Designing a minibinder against the transcriptional repressor mprA

The target is the transcriptional repressor mprA from Pseudomonadota.

Target sequence: MDGTVMVRLLRICGAGLNDFFEPVFRSAGLSEHSFHVLCLLTASEHGTASPSELSEMVGTSRSNMTRILEELRRDGWIERAVTSHDGRRHEISVTSSGRSKVRATVPLIAEPIRRAFSDLEPEEFAVLGKLIRRLVLSFDKGAISIEAAA

Starting minibinder sequence: MKDSRLVLLLRLALALLSFRFEATKDPEDKRAIGKQFVVIYEEYKERRGGPSPYDPKFARIFEEIEEFLEEQ

Here is the predicted structure of the unmutated complex.
């Protein structure tokens, strides 16, 4: 298979994942990105992060993150927090309602995840995971080399 | 220092697995999730560039999971 075709397949596969899971998260009143924001906040030591950190970790634009955060704040799952030092950027804090939302949503995604990969044999799934991980490392190494040369 | 995309993936995976471990009641399913957390946590420790606000919680969850796995 030509590498040009593989690049195209990987992009289509990513889009397909988004389409597959969007209705699952929507049924919980979330998007996948907004769910991940709540998860990352809930998993952090103090329940806080900056919008820039969240945008990077989730892999979306700052403008999209601003929209996501406003939606989450409107629903009462996050709030704006100011650190003790005013020189810090505005931090986002998860509320107790937001932590409960994570816990309520996690069980809802287990069966859709199983169904999403049900056409793969367990061995095929394991090999795919290894290969994708290797590609991610390779792409990150290439990006670092380009930045260092500049 | 920015974390690589793989480290960010592993961090999110650890968070999701920790919530699944907490929510799962069946001991066999809970054991499978815990084993996956341990594997990913070891890789995460190898690859992260430095301390993060997630590390203290992941370390505590790791100890809890290892105790659970020893109770067979």
């Amino acid at each position: 298979m030509d590498g040009t075709v593989m690049v195209r397949l990987l992009r289509i596969c990513g889009a397909g994942l988004n389409d597959f899971f969007e209705p699952v998260f929507r049924s919980a009143g979330l998007s996948e990105h907004s769910f991940h924001v709540l998860c990352l906040l809930t998993a952090s030591e103090h329940g806080t992060a900056s919008p820039s950190e969240l945008s990077e970790m989730v892999g979306t634009s700052r403008s999209n993150m601003t929209r996501i955060l406003e939606e989450l704040r409107r629903d009462g799952w996050i709030e704006r927090a100011v650190t003790s030092h005013d020189g810090r950027r505005h931090e986002i804090s998860v509320t107790s309602s937001g932590r409960s939302k994570v816990r309520a949503t996690v069980p809802l995604i287990a069966e859709p995840i199983r169904r999403a990969f049900s056409d793969l044999e367990p061995e095929e799934f394991a090999v795919l995971g290894k290969l994708i991980r290797r590609l991610v490392l390779s792409f990150d190494k290439g990006a670092i080399s380009i930045e260092a040369a500049a | 220092m920015k974390d690589s995309r793989l480290v960010l993936l592993l961090r999110l995976a650890l968070a999701l697995l920790s919530f699944r471990f907490e929510a799962t009641k069946d001991p066999e399913d809970k054991r499978a999730i815990g084993k996956q957390f341990v594997v990913i946590y070891e890789e995460y420790k190898e690859r992260r560039g430095g301390p993060s606000p997630y590390d203290p919680k992941f370390a505590r969850i790791f100890e809890e999971i290892e105790e659970f796995l020893e109770e067979q």

Every structure and outcome here reflects a computational prediction of the interface, and none is a laboratory measurement.

The first variant, K2W+E43Q, is predicted to weaken binding relative to the starting design, our initial reference. In the binder's N-terminal loop, K2 forms a salt bridge with target E56, whereas tryptophan only packs against it. In helix 2, glutamine gives up the salt bridge from E43 to target R133. Losing two charge pairs plausibly outweighs the new packing.

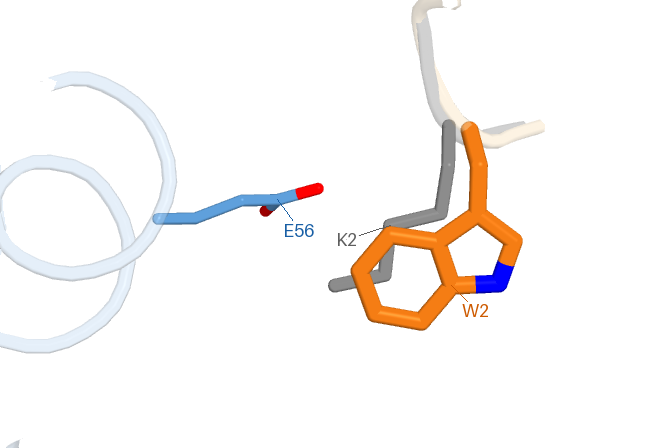
K2W beside target E56, with the old side chain gray, the new one orange and target residues blue. Throughout, dashed lines are the polar contacts of just the one model drawn; a bond that most other predictions lack is treated as absent in the text.

L16I+F19M leaves predicted affinity about the same, so the reference stays. Both positions are in helix 1. Isoleucine keeps target C39 but lets go of F35, while methionine holds target C39, T42 and V102 without reaching A43 or V106. Both replacements are hydrophobic, which may be why the thinner packing is tolerated.

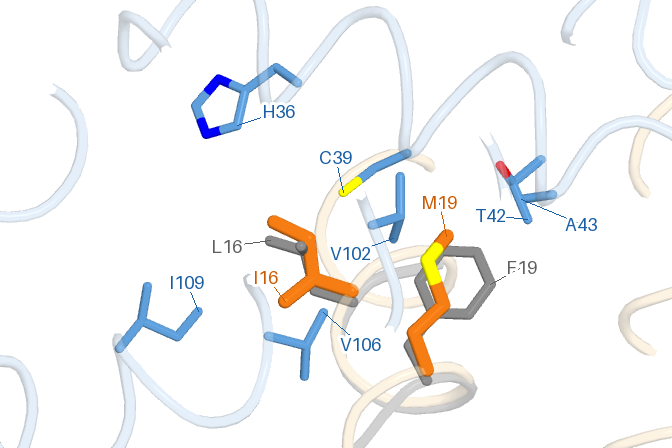
L16I and F19M with target C39, T42, A43, V102 and V106.

R5H+A15L+L16F, all in helix 1, is far inferior by the score. H5 retains arginine's contacts with target D140 and adds a hydrogen bond. F16 keeps target F35 and trades C39 for I109 and I113. Where A15 only grazes target C39 and A43, leucine reaches L40, and binder L12 loses its own contact there. Two enlarged neighbors may be crowding this face.

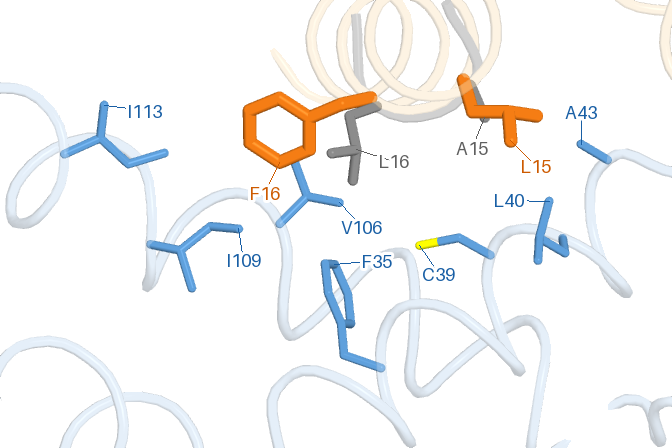
A15L and L16F with target F35, C39, L40, I109 and I113.

With L8E+F19Y+E43K, predicted affinity falls sharply, and the model finds no reliable placement for the binder. Only the old contacts can guide us. L8 rests on target E56 and M57, F19 fills a mostly nonpolar patch, and E43 pairs with target R133. The swaps could introduce two charge repulsions and an awkward hydroxyl, but their effects cannot be separated.

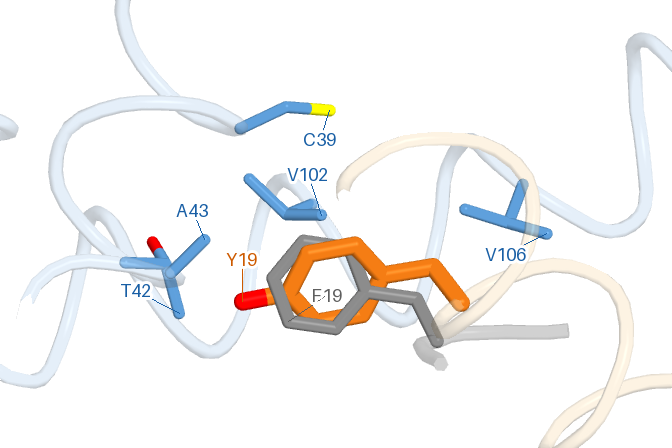
F19Y with target C39, T42, A43, V102 and V106.

L8F+R20Q ties with the reference by the score and is not kept. In helix 1, phenylalanine covers target E56 and M57 as leucine does, and glutamine takes over arginine's contact with target V106. Position 8 seems to have room for a ring, and position 20 apparently needs no positive charge.

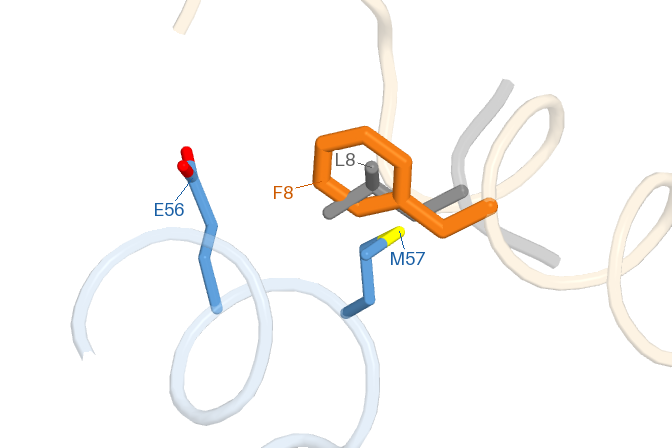
L8F against target E56 and M57.

R20I+P53W+P56Y is expected to be a much weaker binder. I20 still touches target V106. In the loop before helix 3, W53 lies across target S44, E45 and H46 but lacks proline's backbone hydrogen bond to E45. Y56 loses proline's packing on that same glutamate, and binder Y54 comes off target L40. Replacing both prolines with large rings may unsettle this segment.

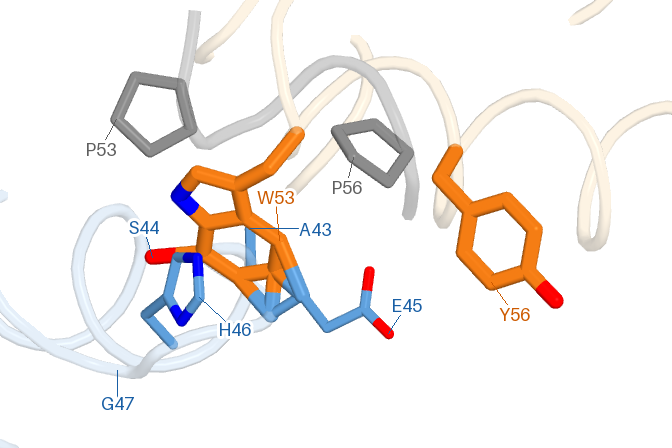
P53W and P56Y near target S44, E45 and H46.

L16K+E43N is predicted to weaken binding greatly. Lysine hydrogen-bonds to target H36 in place of leucine's packing on F35 and C39, and asparagine hardly reaches target R133. Binder F19 also loses target V106, and E22 its salt bridge to target R103. One hydrogen bond is probably poor compensation for putting a charge against a greasy surface.

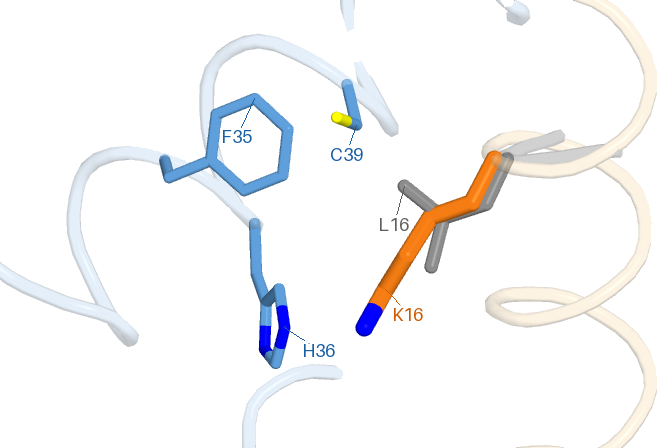
L16K with target F35, H36 and C39.

Predicted affinity drops steeply for A15L+R60E. In helix 3, glutamate removes the salt bridge from R60 to target E45. L15 packs against target L40 and A43, but three binder neighbors each lose a contact: L12 with L40, L16 with C39 and F19 with A43. The leucine seems to act as a wedge, gaining contacts at their expense.

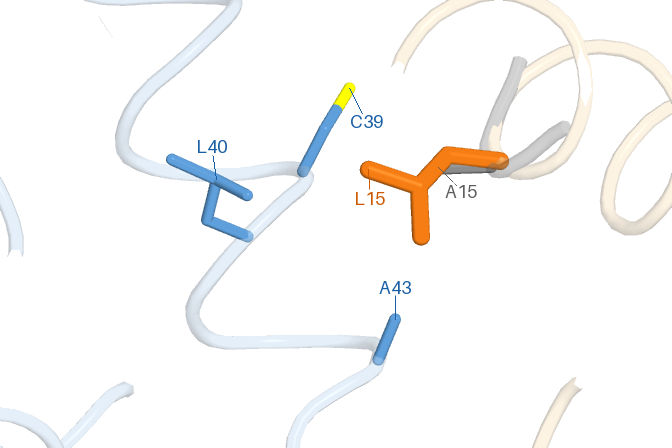
A15L with target C39, L40 and A43.

L6W+K57D+R60N is inferior by the score. In helix 1, W6 keeps target V136 and L137 and adds R133, but loses leucine's hydrogen bond to D140. In helix 3, K57 packs on target A43 and S44 and hydrogen-bonds to the T42 backbone, whereas aspartate scarcely makes contact. N60 drops the salt bridge to target E45. These scattered losses may add up.

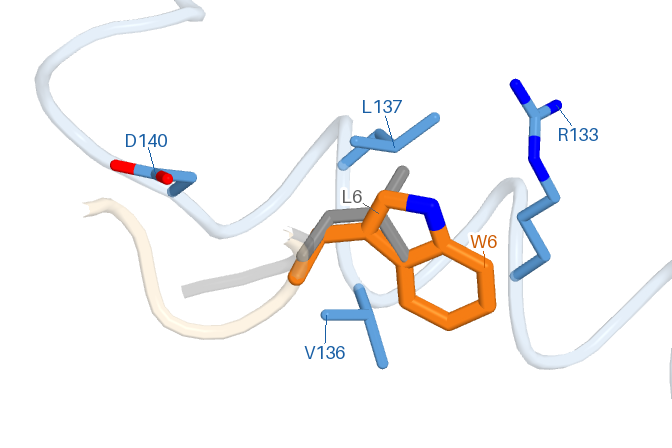
L6W with target R133, V136, L137 and D140.

For K2S+A15L, the model expects much weaker binding. Serine abandons the salt bridge to target E56, L15 again presses on target L40 and A43, and the binder shifts. All three A15L variants fare very poorly and break the contact between binder L12 and target L40. That points to limited room at position 15, although the swap never appears alone.

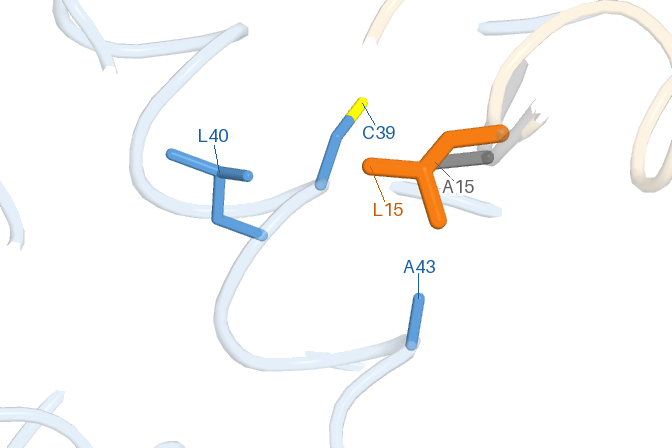
A15L beside target C39, L40 and A43.

R11I+P53K is predicted to strengthen binding and becomes the reference. In helix 1, R11 only brushes target M57, while isoleucine packs against it, a natural nonpolar pairing. K53 preserves the backbone hydrogen bond to target E45 and adds packing on S44, a hydrogen bond to the T48 backbone and a salt bridge with E53. The gain comes despite binder E22 and R60 losing their salt bridges, and either swap could be responsible.

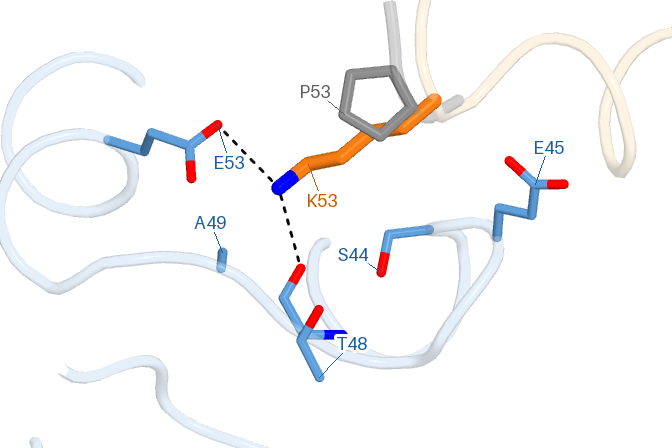
P53K with target S44, E45, T48 and E53.

Against this new reference, F19H+K53D is far inferior by the score. The more polar histidine retains only target V102 and V106 from phenylalanine's patch. D53 finds a salt bridge with target R88, but loses S44 and T48 and puts a negative charge beside target E53. The binder shifts and I11 leaves target M57. Both poorer packing and repulsion could contribute.

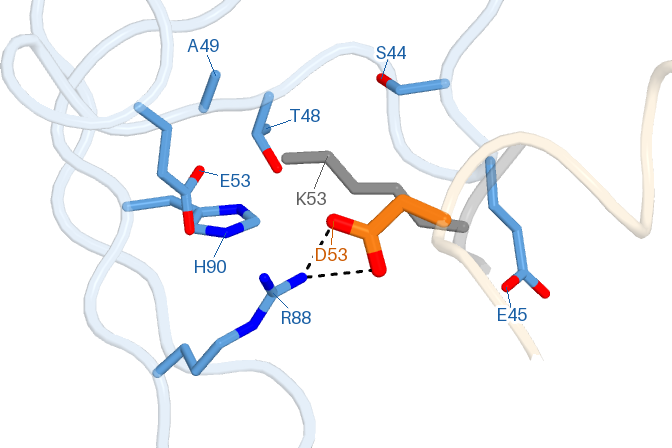
K53D with target S44, E45, T48, E53 and R88.

F19Y+R20E+E43I is also expected to bind far more weakly. Tyrosine keeps most of phenylalanine's packing and hydrogen-bonds to the backbone of target C39 and A43. However, E20 nearly loses target V106, I43 cannot form the salt bridge to R133, and binder R5 detaches from target D140. The new hydrogen bonds do not rescue the combination, though tyrosine itself may not be the cause.

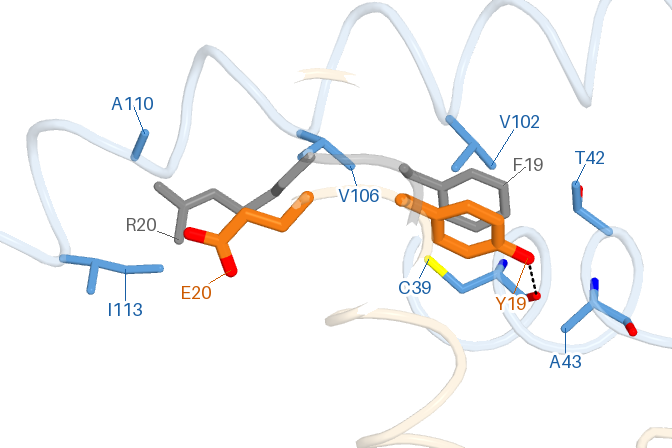
F19Y and R20E with target C39, T42, A43, V102 and V106.

L12D+F19E+R20K brings a large fall in predicted affinity. K20 maintains the contact with target V106. In helix 1, D12 hydrogen-bonds to target H36 but gives up leucine's packing on L40, and E19 keeps only target V102. Carboxylates are costly to remove from water, which probably makes them poor substitutes at these two hydrophobic positions.

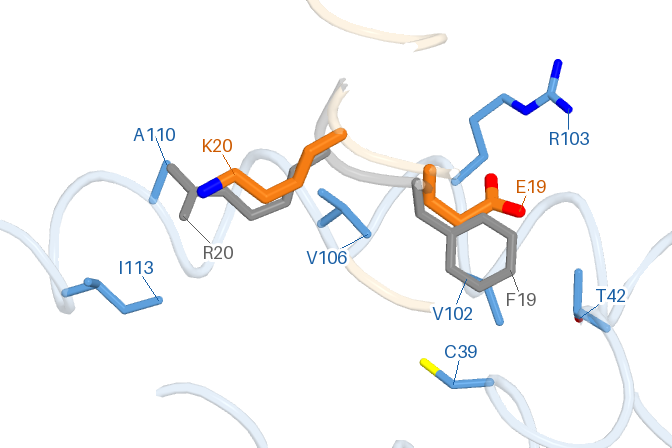
F19E and R20K with target C39, T42, V102 and V106.

A23L+E43I+Y54R is predicted to weaken binding substantially. At the end of helix 1, leucine turns alanine's slight touch into packing on target R103, V106 and P107. In helix 3, R54 keeps target A43, S44 and M57 but replaces tyrosine's packing on L40 with a hydrogen bond to its backbone. I43 loses target R133. The binder shifts, with R5 leaving target D140 and L6 leaving L137, which may matter more than the salt bridges E22 and R60 regain.

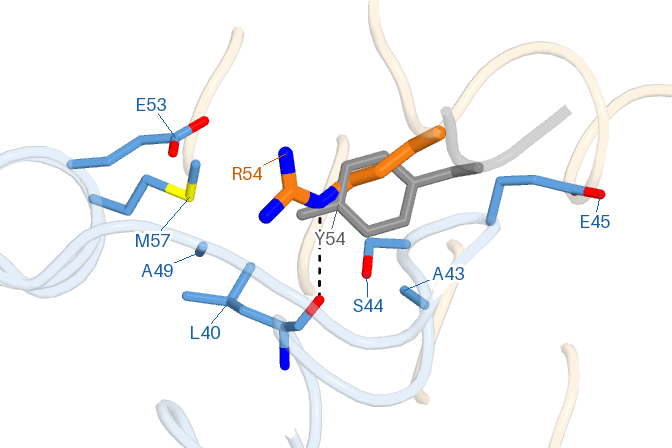
Y54R with target L40, A43, S44 and M57.

By the score, A15G+L16F+E43T falls far below the reference. Glycine makes no lasting contact and tends to destabilize helices. F16 moves from leucine's site at target F35 and C39 to V106, A110 and I113, while T43 loses target R133. The binder shifts here too, so making position 15 smaller does not appear to accommodate the ring, at least in this combination.

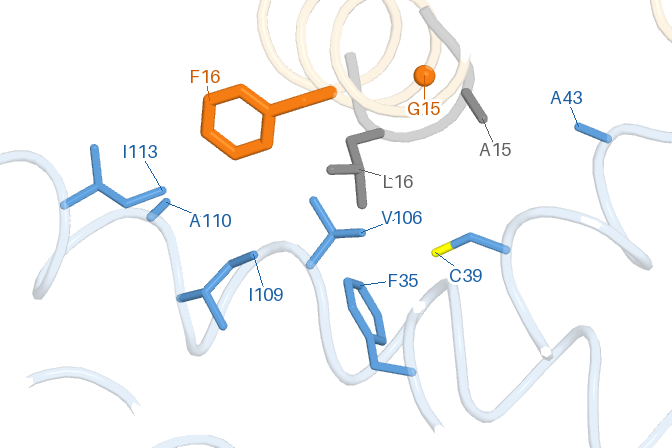
A15G and L16F with target F35, C39, V106, A110 and I113.

Predicted affinity rises with T24A+G49K+K57F, which becomes the reference. Loop positions 24 and 49 have no stable target contact before or after. F57 packs on target A43, as lysine does in the previous reference, and a nonpolar ring may suit that methyl group better. Elsewhere, binder R20 gains target I113 and E22 recovers its salt bridge with R103. The contacts at the swapped positions do not explain the gain.

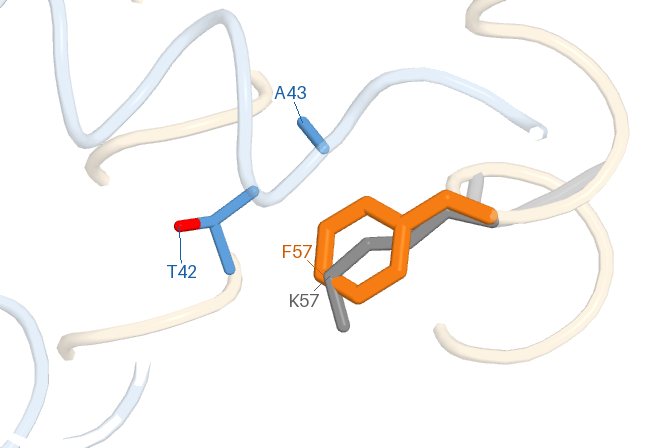
K57F near target T42 and A43.

R47E+K53Q leaves predicted binding essentially unchanged, and the reference stands. In helix 2, E47 loses arginine's packing on target L137 but also removes a positive charge near R133. Q53 keeps target S44 and the E45 backbone hydrogen bond while losing T48 and the salt bridge to E53. Either lysine's extra contacts are dispensable, or relieving the repulsion offsets their loss.

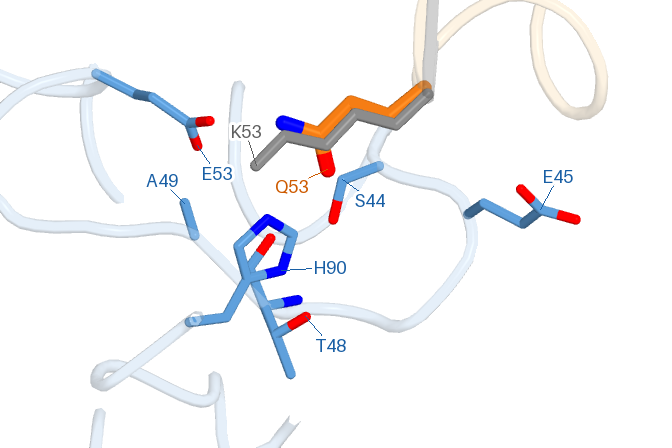
K53Q with target S44, E45, T48 and E53.

A15G+L16Y is expected to be a far weaker binder. G15 loses alanine's light touch on target C39 and A43. Tyrosine keeps target F35 and extends to V106, I109 and I113, while binder R20 loses I113. As with phenylalanine, a ring here reaches new residues without benefit, but every such variant also changes position 15, so the blame cannot be divided.

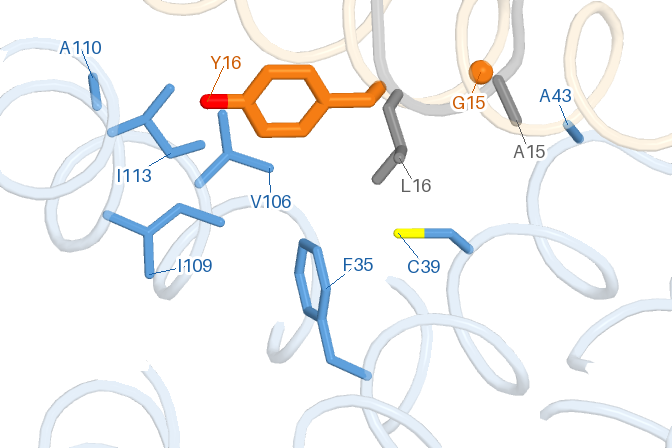
A15G and L16Y with target F35, V106, I109 and I113.

The best design overall carries R11I+P53K and T24A+G49K+K57F. It is far superior to the start by the score, and its interface is predicted with confidence.

Final sequence: MKDSRLVLLLILALALLSFRFEAAKDPEDKRAIGKQFVVIYEEYKERRKGPSKYDPFFARIFEEIEEFLEEQ

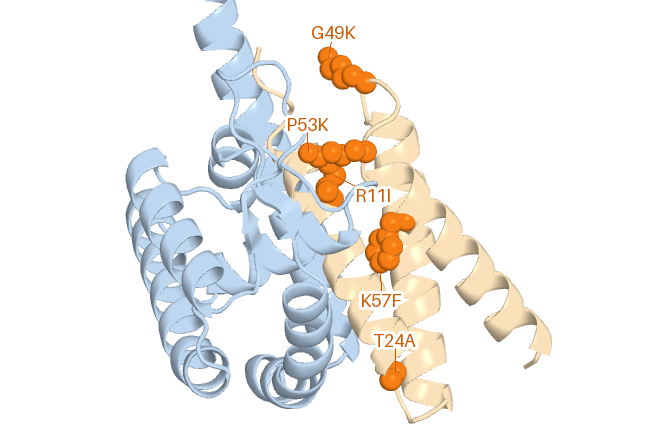
The final complex, with the target pale blue, the binder pale orange and side chains that differ from the start as orange spheres.

For this target, the predictions favor a hydrophobic face on binder helix 1: L8 and I11 against target M57, L12 against H36 and L40, L16 against F35, and F19 on the patch formed by C39, T42, A43, V102 and V106. Phenylalanine at 8, isoleucine at 16 and methionine at 19 are tolerated. Alanine is the favored residue at 15, since all variants with leucine or glycine there fare poorly. In helix 3, Y54 covers target L40, A43, S44 and M57, with F57 also on A43.

Around that core, the predictions favor keeping binder E43 paired with target R133, as every variant replacing it scores lower, and preserving the contacts of binder R5 with target D140 and L6 with L137. Position 53 does well with lysine or glutamine and an intact backbone hydrogen bond to target E45. The changes to avoid are charges at 8, 12, 16 or 19, aromatic rings at 16, more polar rings at 19, and aspartate at 53. Because the swaps come in groups, these preferences are inferences, firmest where several variants agree.